Editing a minibinder against a four-helix bundle protein

The target is a four-helix bundle protein from unclassified Chloroflexota: MPFRFEGLEIWHKAREFSAHIYEVTAKFPQHELYGLANQMNRASNAVALLIAEGAGLDTNALFNHRLGLAVGETFEVVSGSFLALDRKYLTAEKQAEIYEWGDELARKINAFRNTLR

The starting binder has 94 residues: SDDDDEEELSKLKSTLKLLKMFARYEGIDNTRVVKMIVAVIEILAKAVDDEDDSEKFKKKAKKLKKFAKKNKWDDVYKTMKKLIRVIEKLIKDH

Computed backbone of the complex, before any changes:
Amino acid sequence: MPFRFEGLEIWHKAREFSAHIYEVTAKFPQHELYGLANQMNRASNAVALLIAEGAGLDTNALFNHRLGLAVGETFEVVSGSFLALDRKYLTAEKQAEIYEWGDELARKINAFRNTLR
Amino acid sequence: SDDDDEEELSKLKSTLKLLKMFARYEGIDNTRVVKMIVAVIEILAKAVDDEDDSEKFKKKAKKLKKFAKKNKWDDVYKTMKKLIRVIEKLIKDH
Repeated sequence: MPFRFEGLEIWHKAREFSAHIYEVTAKFPQHELYGLANQMNRASNAVALLIAEGAGLDTNALFNHRLGLAVGETFEVVSGSFLALDRKYLTAEKQAEIYEWGDELARKINAFRNTLR
Repeated sequence: SDDDDEEELSKLKSTLKLLKMFARYEGIDNTRVVKMIVAVIEILAKAVDDEDDSEKFKKKAKKLKKFAKKNKWDDVYKTMKKLIRVIEKLIKDH
């Protein structure tokens, strides 16, 4: 039987977001491997993991709290992309793409949270 | 110079976009996010020609870091809102 989180659109969107972030950070300079690249990769993975964890919790209140943490991780990725732009690791076009993906993901997570109230 | 003015304006607009995104989602109390915002503001402070404005940004960045570390999230969001207003005025005056 599939896990409950496998039926959640926000979980699948978070997976897509994380895959994209890994493609972006793979192009960062090697000295960022354990710096900004690692920070953005960890945060992008955490979005999906928090959604999956939350879906397994006993109450909507506990799930909602985990989803709030997932929004925070999404913002960490987006904030990191501003630093990557400042450091010339990606183009303004790519940074804007990451911004819009992250903003959309955060909006979808928050909309789902409203259904839990 | 013109190149310096263009870079300064670009960083003002970029930082404003980041701050406004977090202001829309007040209540997501994430210290790692604040640390990244602080780093963005510190880079902005270096790009700003006016020394008084540069020092103002550095001071606000220190306050954001201190408030987030102490879990004073109301003060974090108040400081971010003040920064937004300052940046909006600098962009208008540019």

The site is largely helical. Target residues Val71, Phe75, Val78, Phe82 and Leu83 form a hydrophobic strip, bordered by charged groups such as Glu76, Asp86 and Asp103. The binder covers it with two helices and their connecting loop. All structures and binding effects described here are predicted, not measured. Each mutant is made from, and compared with, the best design so far, called the baseline.

The first mutant has aspartate in place of Gly27 in the binder's loop, and is predicted to bind more tightly than the baseline. Glycine makes no lasting contact with the target, whereas aspartate forms a salt bridge with target Arg113. This charge pairing probably outweighs the contacts lost elsewhere, with target Phe82 and Arg42. Asp27 is carried forward.

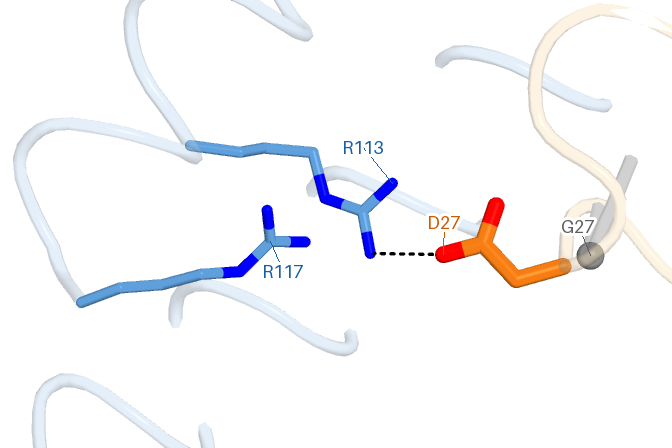
Aspartate in place of Gly27, near target Arg113 and Arg117, with the old residue gray, the new one orange and target residues blue. The close-ups each come from a single predicted structure, whose polar contacts are dashed; a bond that most other predictions lack is treated as absent in the text.

With histidine in place of loop residue Asn30 and leucine in place of Met36 in the binder's second helix, predicted affinity decreases. Asn30 hydrogen bonds to the backbone of target Gly72, while histidine merely rests against that glycine. Leucine keeps methionine's contacts with target Gln39, Glu76, Ser79 and Gly80 but loses Leu83. Either edit could be responsible, and neither is kept.

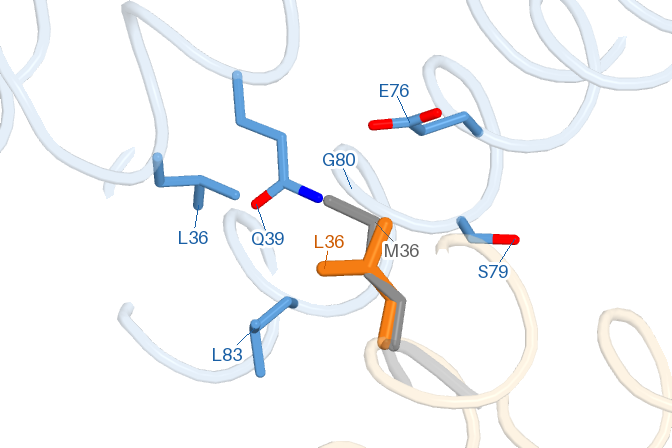
Leucine in place of Met36, near target Gln39, Glu76, Ser79 and Leu83.

There is reason to expect that histidine in place of binder Asn30, on its own, makes binding weaker. The ring touches target Gly72 and Glu76, but the backbone hydrogen bond disappears, and binder Tyr25 parts from target Asn110. Glycine leaves its backbone accessible, and a compact amide seems to use that opening better than a ring. Asn30 stays.

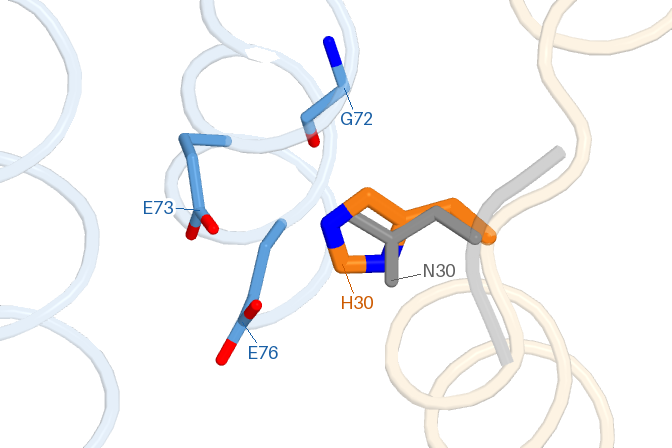
Histidine in place of Asn30, near target Gly72, Glu73 and Glu76.

Histidine in place of Asn30, combined with valine in place of Ile43 in the binder's second helix, seems unfavorable to predicted binding. Histidine trades the hydrogen bond to target Gly72 for one to Glu73. Valine, like isoleucine, lies against target Asp86, while binder Met36 loses target Gln39 and Leu83. The replacement bond apparently cannot offset these changes, and the baseline stands.

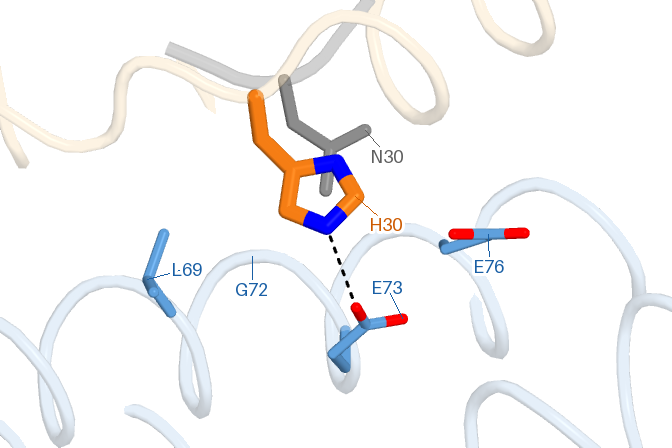
Histidine in place of Asn30, near target Leu69, Gly72, Glu73 and Glu76.

The modelled affinity of a mutant with histidine in place of binder Arg32 comes out behind the baseline. This second-helix arginine sits near the like charge of target Arg42, but forms salt bridges with target Glu73 and Glu76. Histidine, shorter and mostly neutral, only touches Glu76. The bridges appear to be worth more than any relief from repulsion, and arginine is retained.

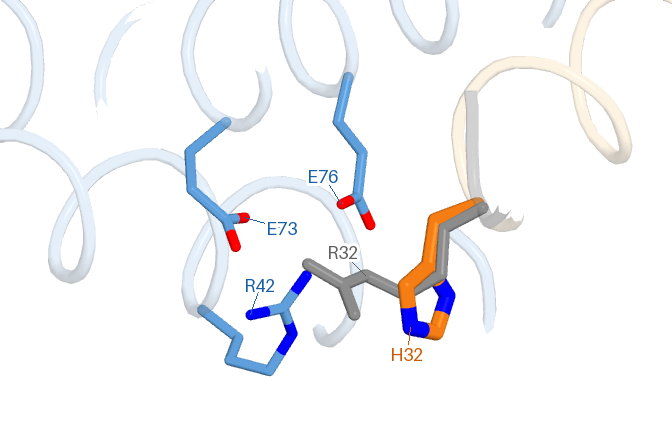
Histidine in place of Arg32, near target Arg42, Glu73 and Glu76.

For leucine in place of Met21 in the binder's first helix, together with histidine in place of Asn30, the computed outcome is strongly negative for binding. Histidine again gives up the hydrogen bond to target Gly72. Leucine meets the same target residues as methionine: Phe75, Val78 and Tyr99. Because the pair fares worse than His30 alone, leucine probably adds a cost, though its contacts do not show why. Both edits are dropped.

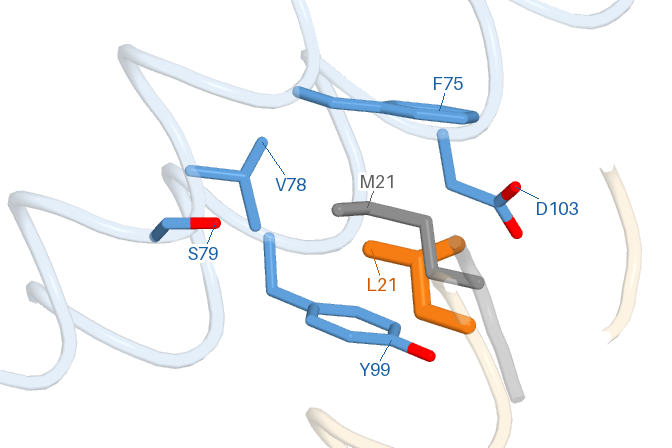
Leucine in place of Met21, near target Phe75, Val78 and Tyr99.

A binder with proline in place of Arg32 and alanine in place of Met36 should, by prediction, bind far less tightly than the baseline. Proline forfeits the salt bridges to target Glu73 and Glu76 and may also disturb the helix. Alanine still reaches target Ser79 and Leu83, but no longer Gln39, Glu76 or Gly80. Charge pairing and packing are lost together, so their shares cannot be separated. Neither edit is kept.

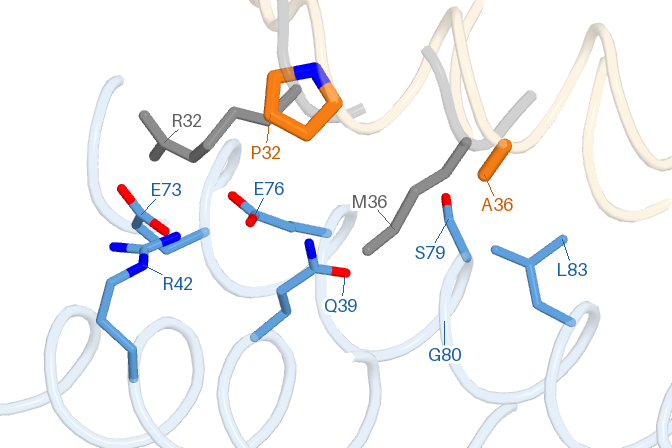
Proline in place of Arg32 and alanine in place of Met36, near target Gln39, Glu73, Glu76, Ser79 and Leu83.

With phenylalanine in place of Ala39 in the binder's second helix, affinity is expected to fall sharply. Both side chains touch target Leu83, so the contacts leave the loss unexplained. The ring gains no new partner and may simply be too large for the space. Alanine remains.

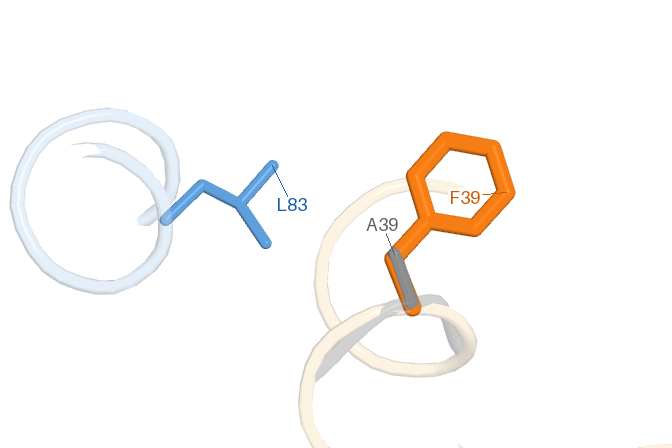
Phenylalanine in place of Ala39, near target Leu83.

Arginine in place of binder Ile43 can be expected to make binding much weaker. It preserves the contact with target Asp86 and even adds a salt bridge to it. However, binder Asn30 loses its hydrogen bond to target Gly72, and binder Met36 loses target Leu83. An attractive local pairing may thus come at the price of a poorer fit elsewhere. Ile43 stays.

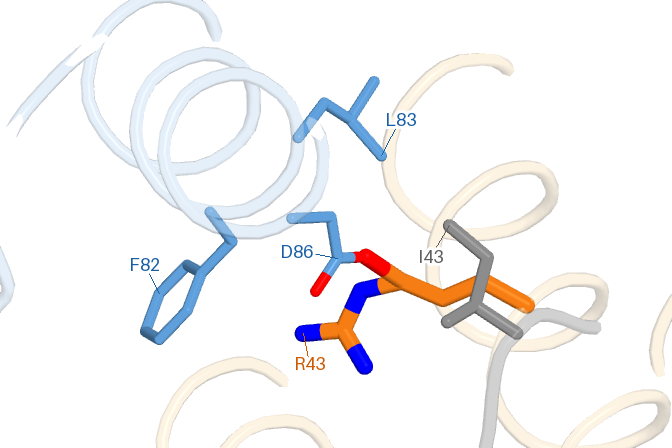
Arginine in place of Ile43, near target Phe82, Leu83 and Asp86.

Isoleucine in place of Ser10 and alanine in place of Val33, in the binder's first and second helices respectively, together seem favorable to predicted binding. Position 10 has no persistent target contact before or after, and alanine keeps valine's contacts with target Phe75 and Glu76. Elsewhere, binder Tyr25, Arg32 and Val40 gain contacts with target Val71, Arg42 and Phe82, respectively. The smaller residue at 33 may let the binder settle closer, or isoleucine may stabilize its helix, but neither edit is tested alone. Both join Asp27 in the baseline.

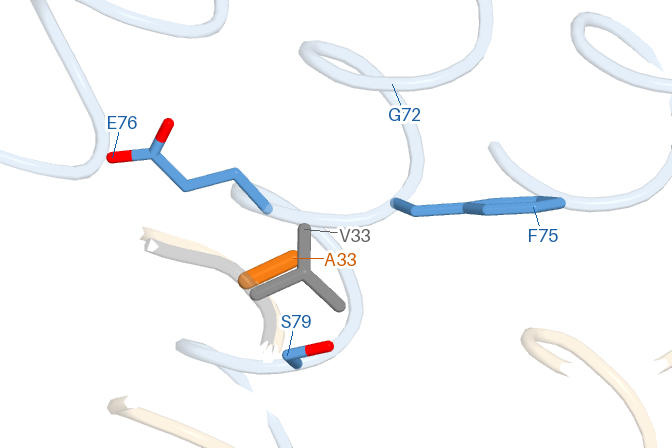
Alanine in place of Val33, near target Gly72, Phe75, Glu76 and Ser79.

Set against this new baseline, histidine in place of binder Asn30 comes out far behind in predicted affinity. The side chain leaves target Gly72 altogether, losing the hydrogen bond, and lies against target Phe75. Binder Ile28 shifts from Phe75 to target Gly68, and the recently gained contacts of binder Tyr25 and Val40 vanish. The ring appears to unsettle the loop, and it is not adopted.

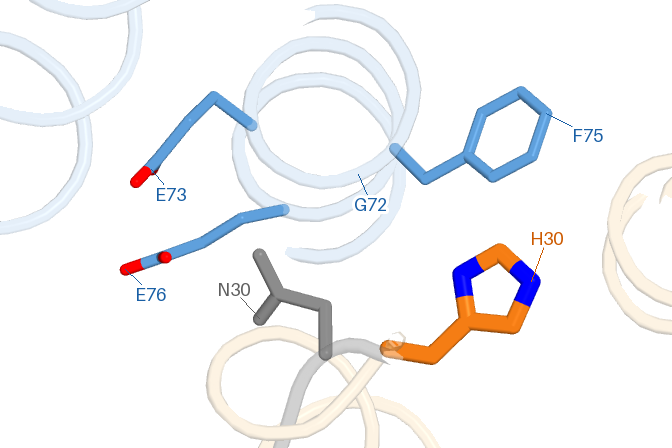
Histidine in place of Asn30, near target Gly72, Glu73, Phe75 and Glu76.

The computed effect of valine in place of Phe22 in the binder's first helix, with histidine in place of Asn30, is strongly negative for binding. Valine keeps phenylalanine's contact with target Phe75, while histidine again moves there from Gly72. Since His30 alone already brings a large loss, this mutant says little about valine. The baseline is unchanged.

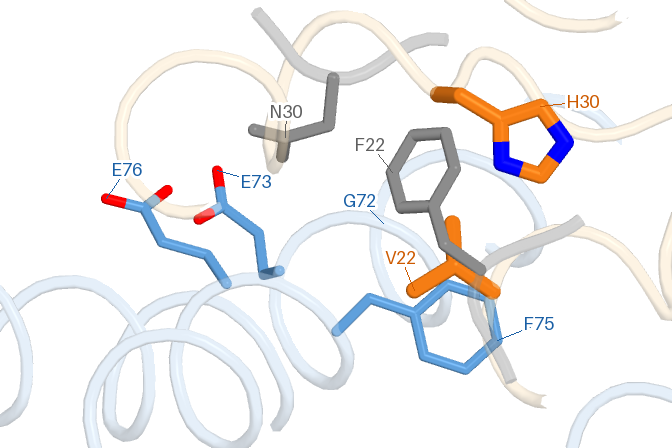
Valine in place of Phe22 and histidine in place of Asn30, near target Gly72 and Phe75.

The mutant with only leucine in place of binder Met21 is predicted to bind less tightly than the baseline. Target Phe75, Val78 and Tyr99 remain its partners, but binder Tyr25 loses target Val71, and binder Ala33 loses target Phe75. Flexible, unbranched methionine may conform to this surface better than leucine, consistent with the earlier double mutant. Met21 is retained.

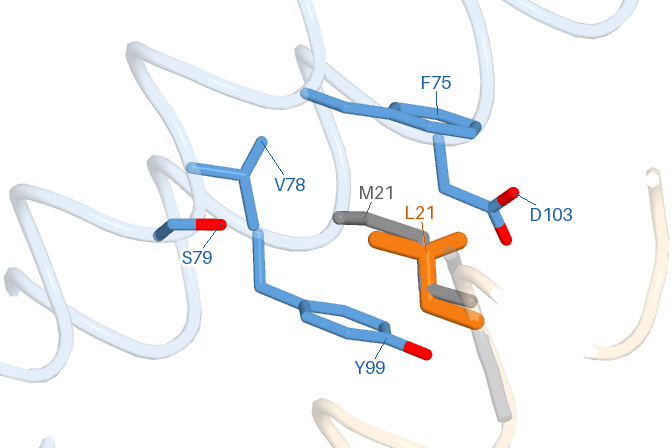
Leucine in place of Met21, near target Phe75, Val78, Ser79 and Tyr99.

With histidine in place of Tyr25 and glutamate in place of Asp27, both in the binder's loop, modelled affinity decreases. Histidine stays against target Phe75 and hydrogen bonds to Asn110, but lacks tyrosine's contact with Val71. Aspartate in this baseline pairs with target Arg113 and Arg117, whereas glutamate pairs with Arg113 alone. Either loss could account for the result, and both edits are set aside.

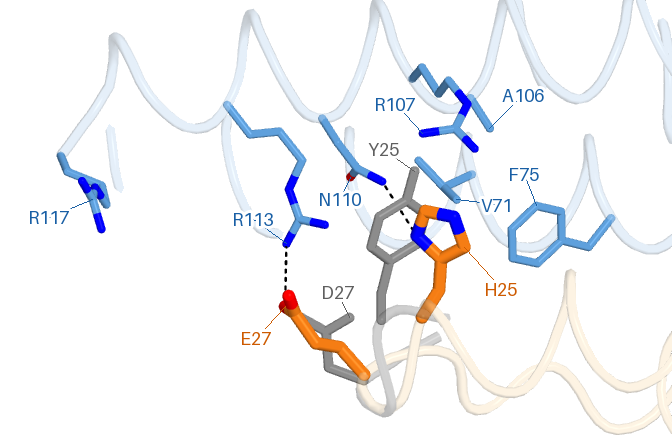
Histidine in place of Tyr25 and glutamate in place of Asp27, near target Val71, Phe75, Asn110, Arg113 and Arg117.

There is reason to expect that histidine in place of binder Asn30 and leucine in place of binder Met36 leave the current baseline's binding about the same. Histidine stays beside target Gly72 but hydrogen bonds to Glu73 instead. Leucine gives up methionine's contacts with target Gly80 and the target's own Leu36, and gains Leu83. As His30 alone fares far worse here, leucine appears to compensate, a rescue not evident in the earlier baseline. The effect of an edit can therefore depend on its neighbors. The pair offers no clear gain and is not kept.

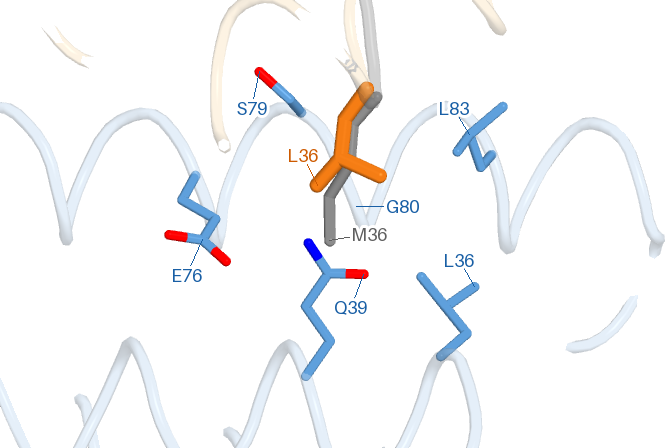
Leucine in place of binder Met36, near target Leu36, Gln39, Glu76, Gly80 and Leu83.

Glutamine in place of Val40 in the binder's second helix seems highly unfavorable to predicted binding. Valine nestles against target Phe82 and Leu83, and glutamine abandons both for a hydrogen bond to target Asp86. A polar bond that competes with water probably cannot repay the lost hydrophobic contact. Val40 stays.

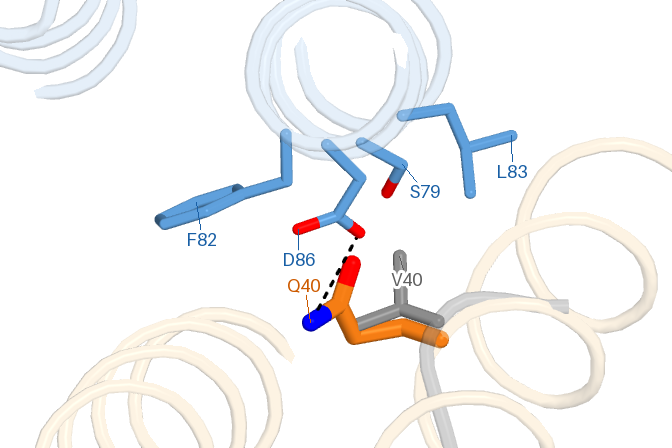
Glutamine in place of Val40, near target Phe82, Leu83 and Asp86.

The best design overall carries Ile10, Asp27 and Ala33. Its interface is modelled with confidence, and it is predicted to bind far better than the starting binder.

Its sequence is: SDDDDEEELIKLKSTLKLLKMFARYEDIDNTRAVKMIVAVIEILAKAVDDEDDSEKFKKKAKKLKKFAKKNKWDDVYKTMKKLIRVIEKLIKDH

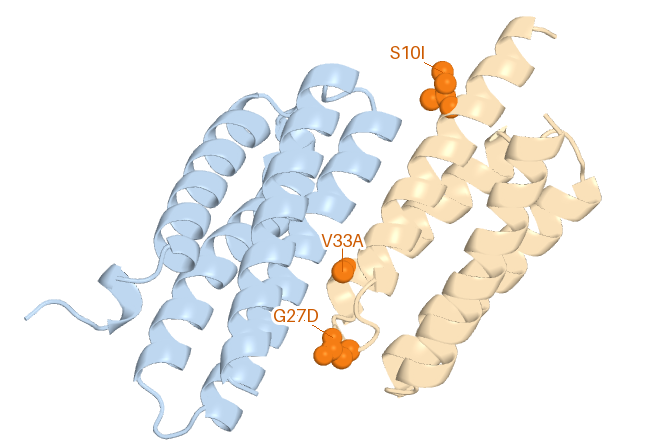
The final complex, with the target pale blue, the binder pale orange and side chains that differ from the start as orange spheres.

Against this target, the predictions favor closely fitted hydrophobic contact along the strip: methionine at binder position 21 against target Phe75, Val78 and Tyr99, and valine at 40 against Phe82 and Leu83. Methionine suits binder position 36, although leucine serves in one context, and isoleucine suits 43. Alanine is favored at 39, and also at 33 when accompanied by Ile10. Around the strip, they favor aspartate at 27 facing target Arg113 and Arg117, with binder Tyr25 alongside, asparagine at 30 for the backbone of target Gly72, and arginine at 32 for target Glu73 and Glu76.

The predictions argue against a bulky ring at binder position 39, leucine at 21, histidine at 32 or on its own at 30, and proline at 32 combined with alanine at 36. They also disfavor trading the nonpolar side chains at 40 and 43 for polar contacts with target Asp86.